The target is spore protein SP21 from Desulfovibrionaceae.

Target sequence: MSEVAKKEAVKELSRFRPATDILEREDGFHIFMDMPGVSREDMAIDLEEDELTVTGRSDQCPLPGEKFVEAQFGACEYVRSISISDIVDRERIKASLENGVLELFLPKVEKVQPKRITIQAQ

Starting binder sequence: PEVLKELLSQFPFLYANPPSPGDRYVRYEGDKEIRYEYFFDENGEIVRIEEYVNGELRAVYVN

This is the structural model for those sequences.
Amino acid sequence: MSEVAKKEAVKELSRFRPATDILEREDGFHIFMDMPGVSREDMAIDLEEDELTVTGRSDQCPLPGEKFVEAQFGACEYVRSISISDIVDRERIKASLENGVLELFLPKVEKVQPKRITIQAQ
Amino acid sequence: PEVLKELLSQFPFLYANPPSPGDRYVRYEGDKEIRYEYFFDENGEIVRIEEYVNGELRAVYVN
Repeated sequence: MSEVAKKEAVKELSRFRPATDILEREDGFHIFMDMPGVSREDMAIDLEEDELTVTGRSDQCPLPGEKFVEAQFGACEYVRSISISDIVDRERIKASLENGVLELFLPKVEKVQPKRITIQAQ
Repeated sequence: PEVLKELLSQFPFLYANPPSPGDRYVRYEGDKEIRYEYFFDENGEIVRIEEYVNGELRAVYVN
């Protein structure tokens, strides 16, 4: 019996790392990522462990081509991961996307009162 | 009004978001990591900028 099952092609998108600016200030980290053509519904921001990962799909990406006669645009995926410091208050992270630029604000936690550490001998 | 402030104007993000004491800035573009260290006098004016590319000191700018 021959295998007649048709395998569906898995679409692989070109992956781009967005140009990223990170400004650390006293109030927190201000991060800007250039992701032209990405809408909010096609963007995801995930925090797992200490990694913040931004992904976004766009249909307006310049694709690499060997010919200059026609501009080539197509689907791509922007991906960037950033390690998050322990000093970031993960409950107050803010994000906004305007004109293809993602703005992230990662505020620092408020100072924690000192804890007394008890040393016990066994 | 100094040479360092004119240098900052060549970087659009830094021009719009000028650094203050304690600030740190890095830009990732392609395979490059461009990091600046800023040094200020007691009046809050920039007196030195060190530029690191991929962890290596590439330039020092002074007034």

Nothing was measured at the bench; the structures and the effects on binding are all computed predictions.

## Round 1: Y25I

Binder Y25, on the first strand, lay against target D21 and hydrogen-bonded to it. Compared with the starting design, Y25I was predicted to reduce affinity. The isoleucine touched target L23 instead, and the likely cost was the bond to D21, which a hydrocarbon side chain cannot make.

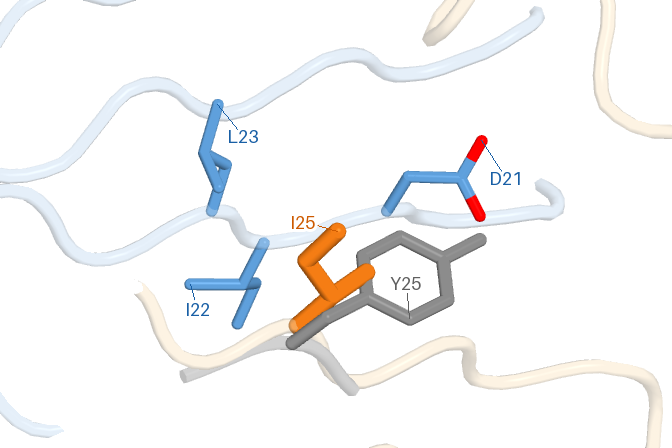
Y25I with target D21, I22 and L23, showing the old side chain in gray, the new one in orange and target residues in blue. In every panel, a dashed line is a polar contact in that particular model; only those that persist from model to model count as bonds in the text.

## Round 2: Y28R

On the same strand, binder Y28 made a backbone hydrogen bond with target T20 and rested against T20, I22 and R80. Under Y28R, predicted binding was far worse. The backbone bond and I22 contact survived, but the arginine sat near target R80, and binder D31 lost its salt bridge to target R17. Charge repulsion probably unsettled this end of the interface.

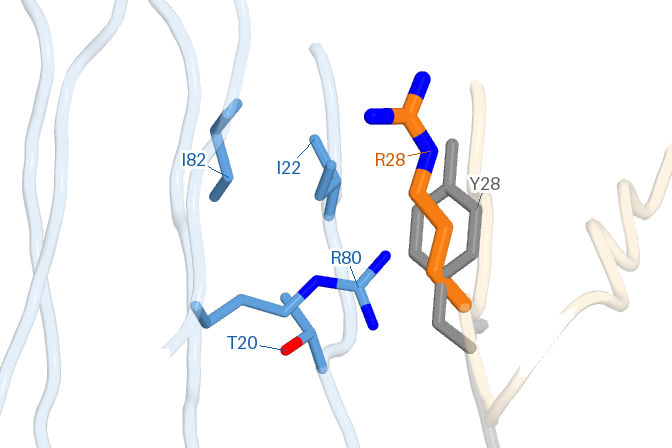
Y28R with target T20, I22, R80 and I82.

## Round 3: F13A

Binder F13, in the second helix, leaned on target D21, L23 and F32. F13A did essentially nothing to modelled binding. Alanine still reached D21 and F32, though not L23, suggesting that the ring was dispensable.

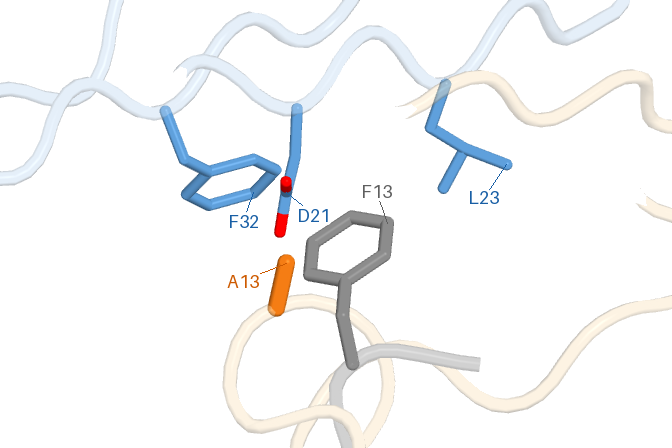
F13A with target D21, L23 and F32.

## Round 4: Y28L

Y28L put an aliphatic side chain where the binder's tyrosine met target T20, I22 and R80. It was predicted to preserve affinity, and the starting design stayed in place. Leucine kept the backbone bond and still lay against T20 and R80, so neither the ring nor its hydroxyl seemed essential.

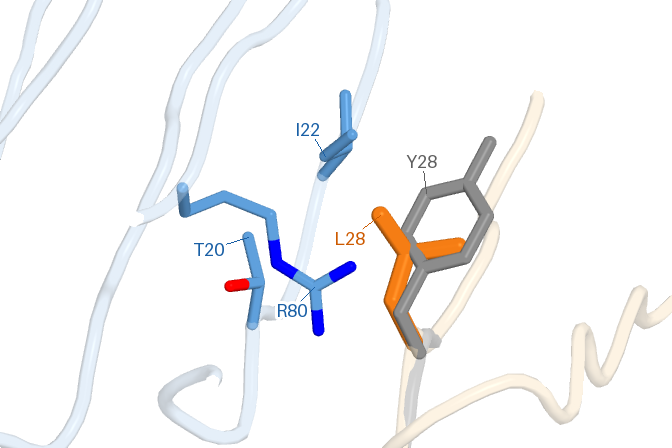
Y28L with target T20, I22 and R80.

## Round 5: F13E/G30N

These replacements changed binder F13, which contacted target D21, L23 and F32, and the binder's loop residue G30, which grazed target R17. Under F13E/G30N, computed binding was worse. The glutamate touched only the like-charged D21, and the asparagine found no lasting partner. Binder P18 also lost its hydrogen bond to target R25, and binder D23 its contact with target L23. An acid beside D21 is a plausible cause, though neither replacement was tried alone.

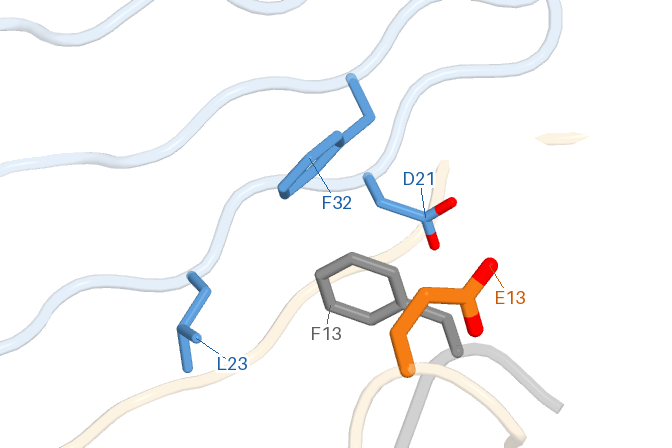
F13E with target D21, L23 and F32.

## Round 6: Y28V

Y28V exchanged the binder ring lying on target T20, I22 and R80 for a short, branched side chain. Its predicted effect was to reduce binding. Only the backbone bond to T20 remained at this position, and the salt bridge from binder D31 to target R17 disappeared. Valine apparently lacked the reach of leucine.

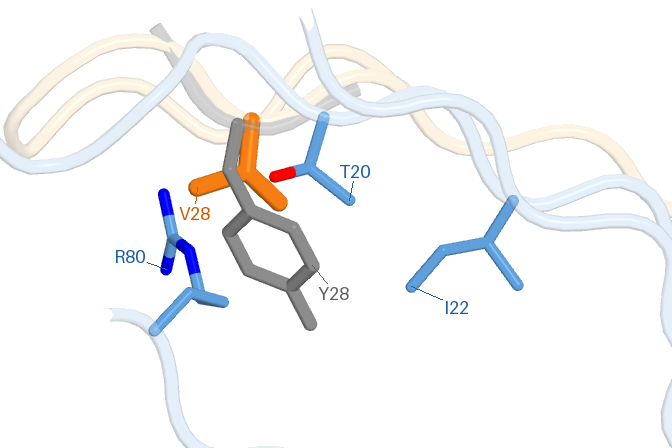
Y28V with target T20, I22 and R80.

## Round 7: Y28N

Y28N placed a small amide where the same tyrosine had covered target T20, I22 and R80. Compared with the starting design, it was predicted to lower affinity. Asparagine held the backbone bond and touched R80, but was probably too small and polar to cover T20 as well.

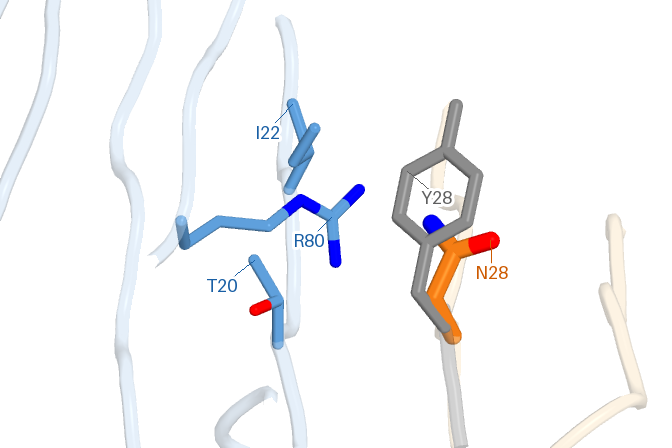
Y28N with target T20, I22 and R80.

## Round 8: G22A/Y25S

Binder G22, in a loop, only brushed target E24, while binder Y25 hydrogen-bonded to target D21. Under G22A/Y25S, predicted binding was far worse. The binder could not be placed reliably on the target, so there were no new contacts to read. Losing the tyrosine would fit round 1, but alanine may also have strained a loop that relied on glycine's flexibility.

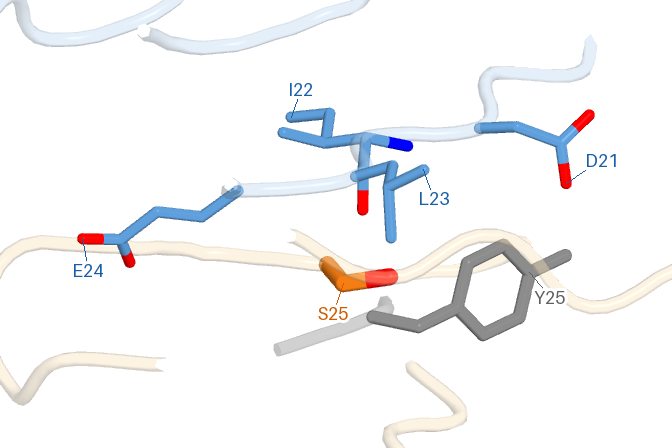
Y25S, laid onto the earlier design's pose, with target D21, I22, L23 and E24.

## Round 9: P18E/I46L

Both replacements fell in binder loops, where P18 hydrogen-bonded through its backbone to target R25 and I46 had no persistent target contact. P18E/I46L improved modelled binding and became the best design so far. The glutamate made the same backbone bond and the leucine stayed off the target, so the contacts do not explain the gain or show which replacement supplied it.

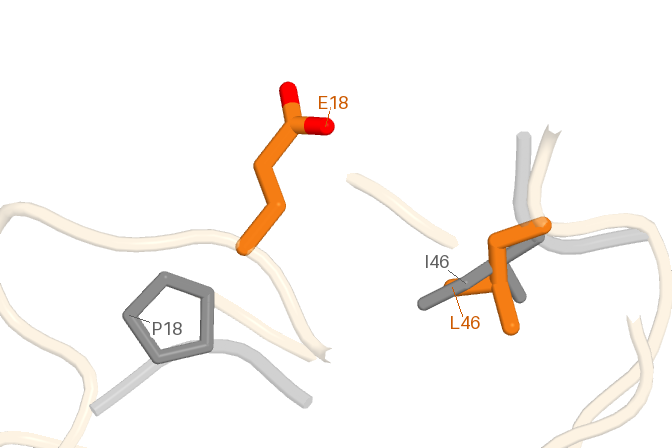
P18E/I46L, with the old binder laid onto the new pose and no target residue near enough to draw.

## Round 10: Y28D

On this new background, Y28D put an acid where the binder's tyrosine met target T20, I22 and R80. It was predicted to reduce affinity sharply. Aspartate kept the backbone bond and formed salt bridges with target R17 and R80, but gave up the tyrosine's packing. Exposed ion pairs compete with water, and these probably could not repay the lost surface contact.

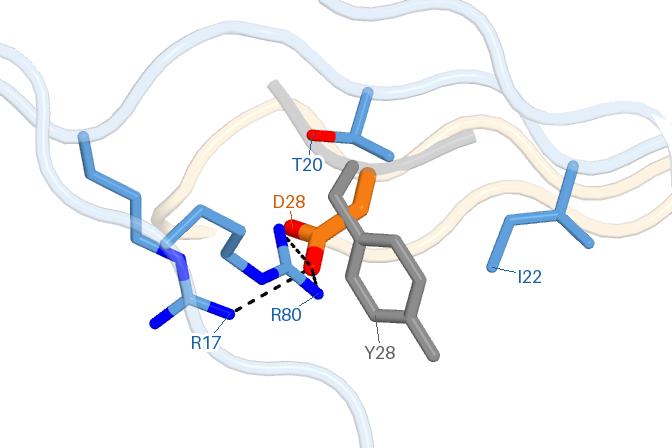
Y28D with target R17, T20, I22 and R80.

## Round 11: F13V

In the best design so far, binder F13 sat against target D21 and F32. Under F13V, predicted binding was better, and the replacement was carried forward. Valine kept both contacts, while binder N17 settled against target L23 and binder R24 against target E24. Valine may let its neighbours approach more closely than phenylalanine does while filling more space than alanine, although alanine was tried on a different background.

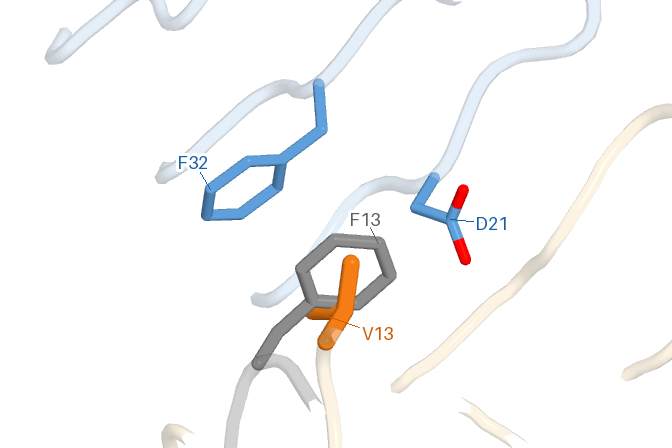
F13V with target D21 and F32.

## Round 12: E37R

Binder E37, on the second strand, had no regular contact with the target. E37R greatly reduced computed binding. Arginine made no lasting contact either, yet the binder adopted a different pose. Direct contacts do not explain this; the charge reversal may have disturbed the binder's own sheet or its approach to an arginine-rich site.

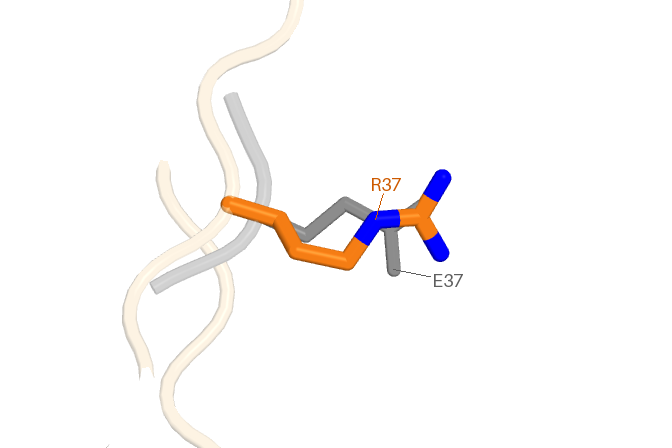
E37R, with the old binder laid onto the new pose and no target residue near enough to draw.

## Round 13: Y38F

Y38F removed the hydroxyl from binder Y38, another second-strand residue without a steady target partner. It was predicted to enhance affinity and joined the best design so far. Phenylalanine also stayed off the interface, so any benefit was presumably indirect, perhaps through the binder's own packing.

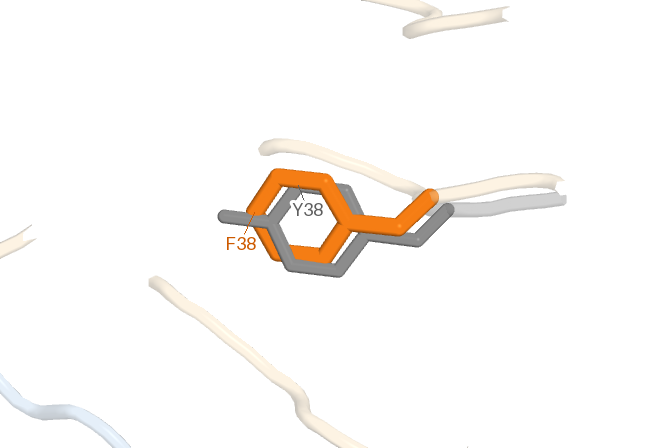
Y38F, with no target residue near enough to draw.

## Round 14: R24E

Binder R24, on the first strand, lay against target E24 and paired with it backbone to backbone. Under R24E, predicted binding was about the same, and arginine was retained. The new glutamate sat near the target's like charge but kept the backbone bond, suggesting that the main chain matters most here.

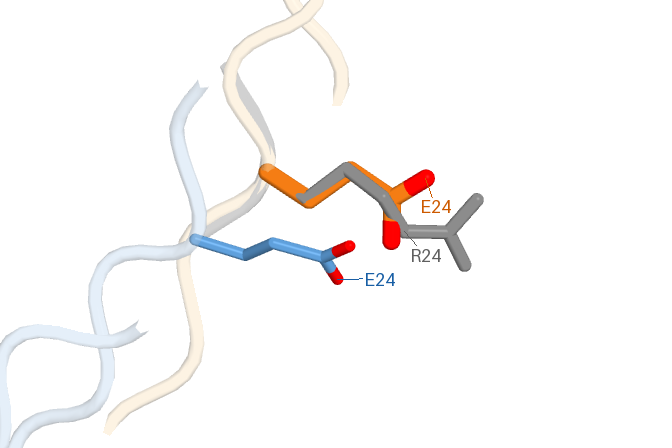
Binder R24E with target E24.

## Round 15: D23L

Binder D23, in the loop before the first strand, touched target L23 and R25 and formed a salt bridge with R25. D23L cut modelled binding severely. The leucine lay against target E24 and R25 without that bridge. Binder R24 gained a salt bridge to target E24, but binder V26 lost its packing against target I22. The aspartate's pairing with R25 probably helps seat the strand.

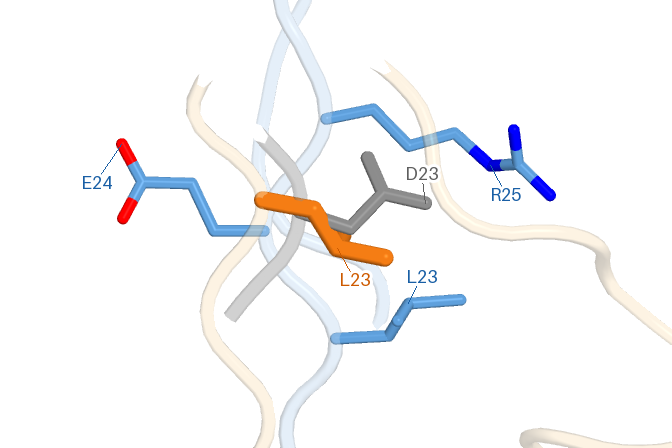
Binder D23L with target L23, E24 and R25.

## Round 16: E18P/G30P

Binder E18 hydrogen-bonded through its backbone to target R25, and binder G30 skimmed target R17. Compared with the best design so far, E18P/G30P was predicted to weaken affinity greatly. The bond to R25 persisted, binder P30 met target A19, and binder Y28 regained contact with target I22, so the contacts do not account for the loss. Undoing part of round 9, stiffening the loop at position 30, or both could be responsible.

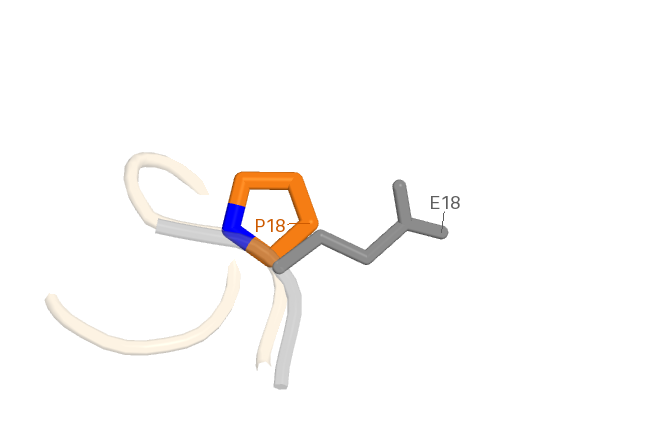
E18P, with no target residue near enough to draw.

## Round 17: R27P

Binder R27, on the first strand, lay along target D21 and formed salt bridges with D21 and D34. Under R27P, predicted binding was far worse. The pose changed, leaving proline only glancing off target E24. Proline removes both the positive charge and a backbone NH, so lost salt bridges and a distorted strand may each have contributed.

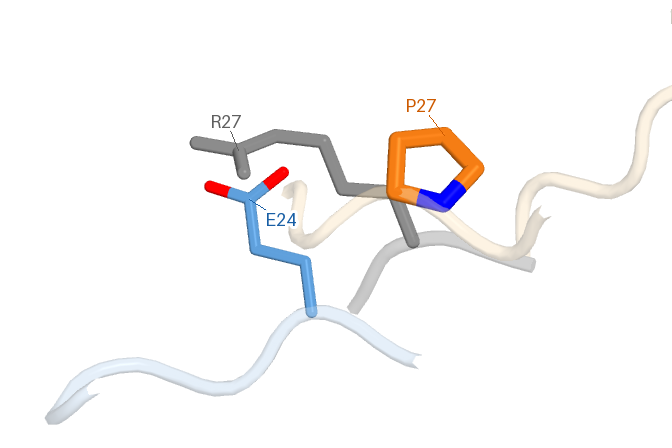
R27P with target E24, the old binder laid onto the new pose.

## Round 18: R24K/Y28W

Binder R24 paired with target E24, while binder Y28 paired with target T20 and rested on T20 and R80. R24K/Y28W made essentially no difference to computed binding and was not carried forward. Lysine reproduced the arginine's contacts, and tryptophan kept the tyrosine's while adding target I22 and I82. Covering T20 and R80 may already be enough, though the two replacements could have offset each other.

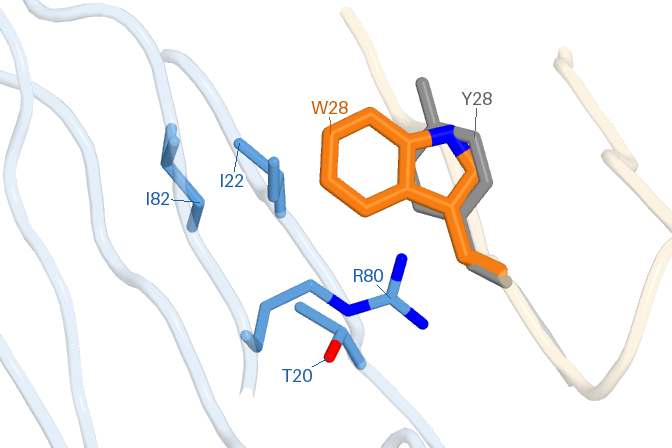
Y28W with target T20, I22, R80 and I82.

## The final design

The best design overall came from round 13 and carried F13V/P18E/Y38F/I46L. It was predicted to bind far better than the start, with a confidently modelled interface.

Final binder sequence: PEVLKELLSQFPVLYANEPSPGDRYVRYEGDKEIRYEFFFDENGELVRIEEYVNGELRAVYVN

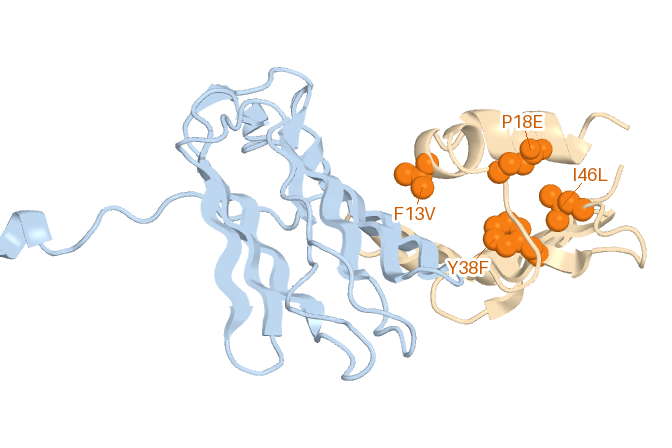
The final complex, with the target in pale blue, the binder in pale orange and side chains that differ from the start as orange spheres.

Against SP21, the predictions favor a binder strand whose positions 24, 26 and 28 pair through the backbone with target E24, I22 and T20. Along that strand, position 24 tolerates either charge, and valine at 26 rests on target I22. Tyrosine is favored at 25 to hydrogen-bond with target D21, and arginine at 27 to bridge target D21 and D34. Position 28 needs a sizeable hydrophobic or aromatic side chain that covers target T20 and R80.

On either side of the strand, binder acids meet target arginines, D23 with R25 and D31 with R17, although D31 was never varied. A compact hydrophobic residue suits binder position 13, facing target F32. The predictions also favor binder F38 and the E18/L46 pair, for reasons the contacts leave open.

They argue against short or charged side chains at binder position 28, losing Y25 or D23, proline at 27, and arginine at 37. Glutamate at 13 and replacements of G22 or G30 also deserve caution, though these were seen only in paired changes.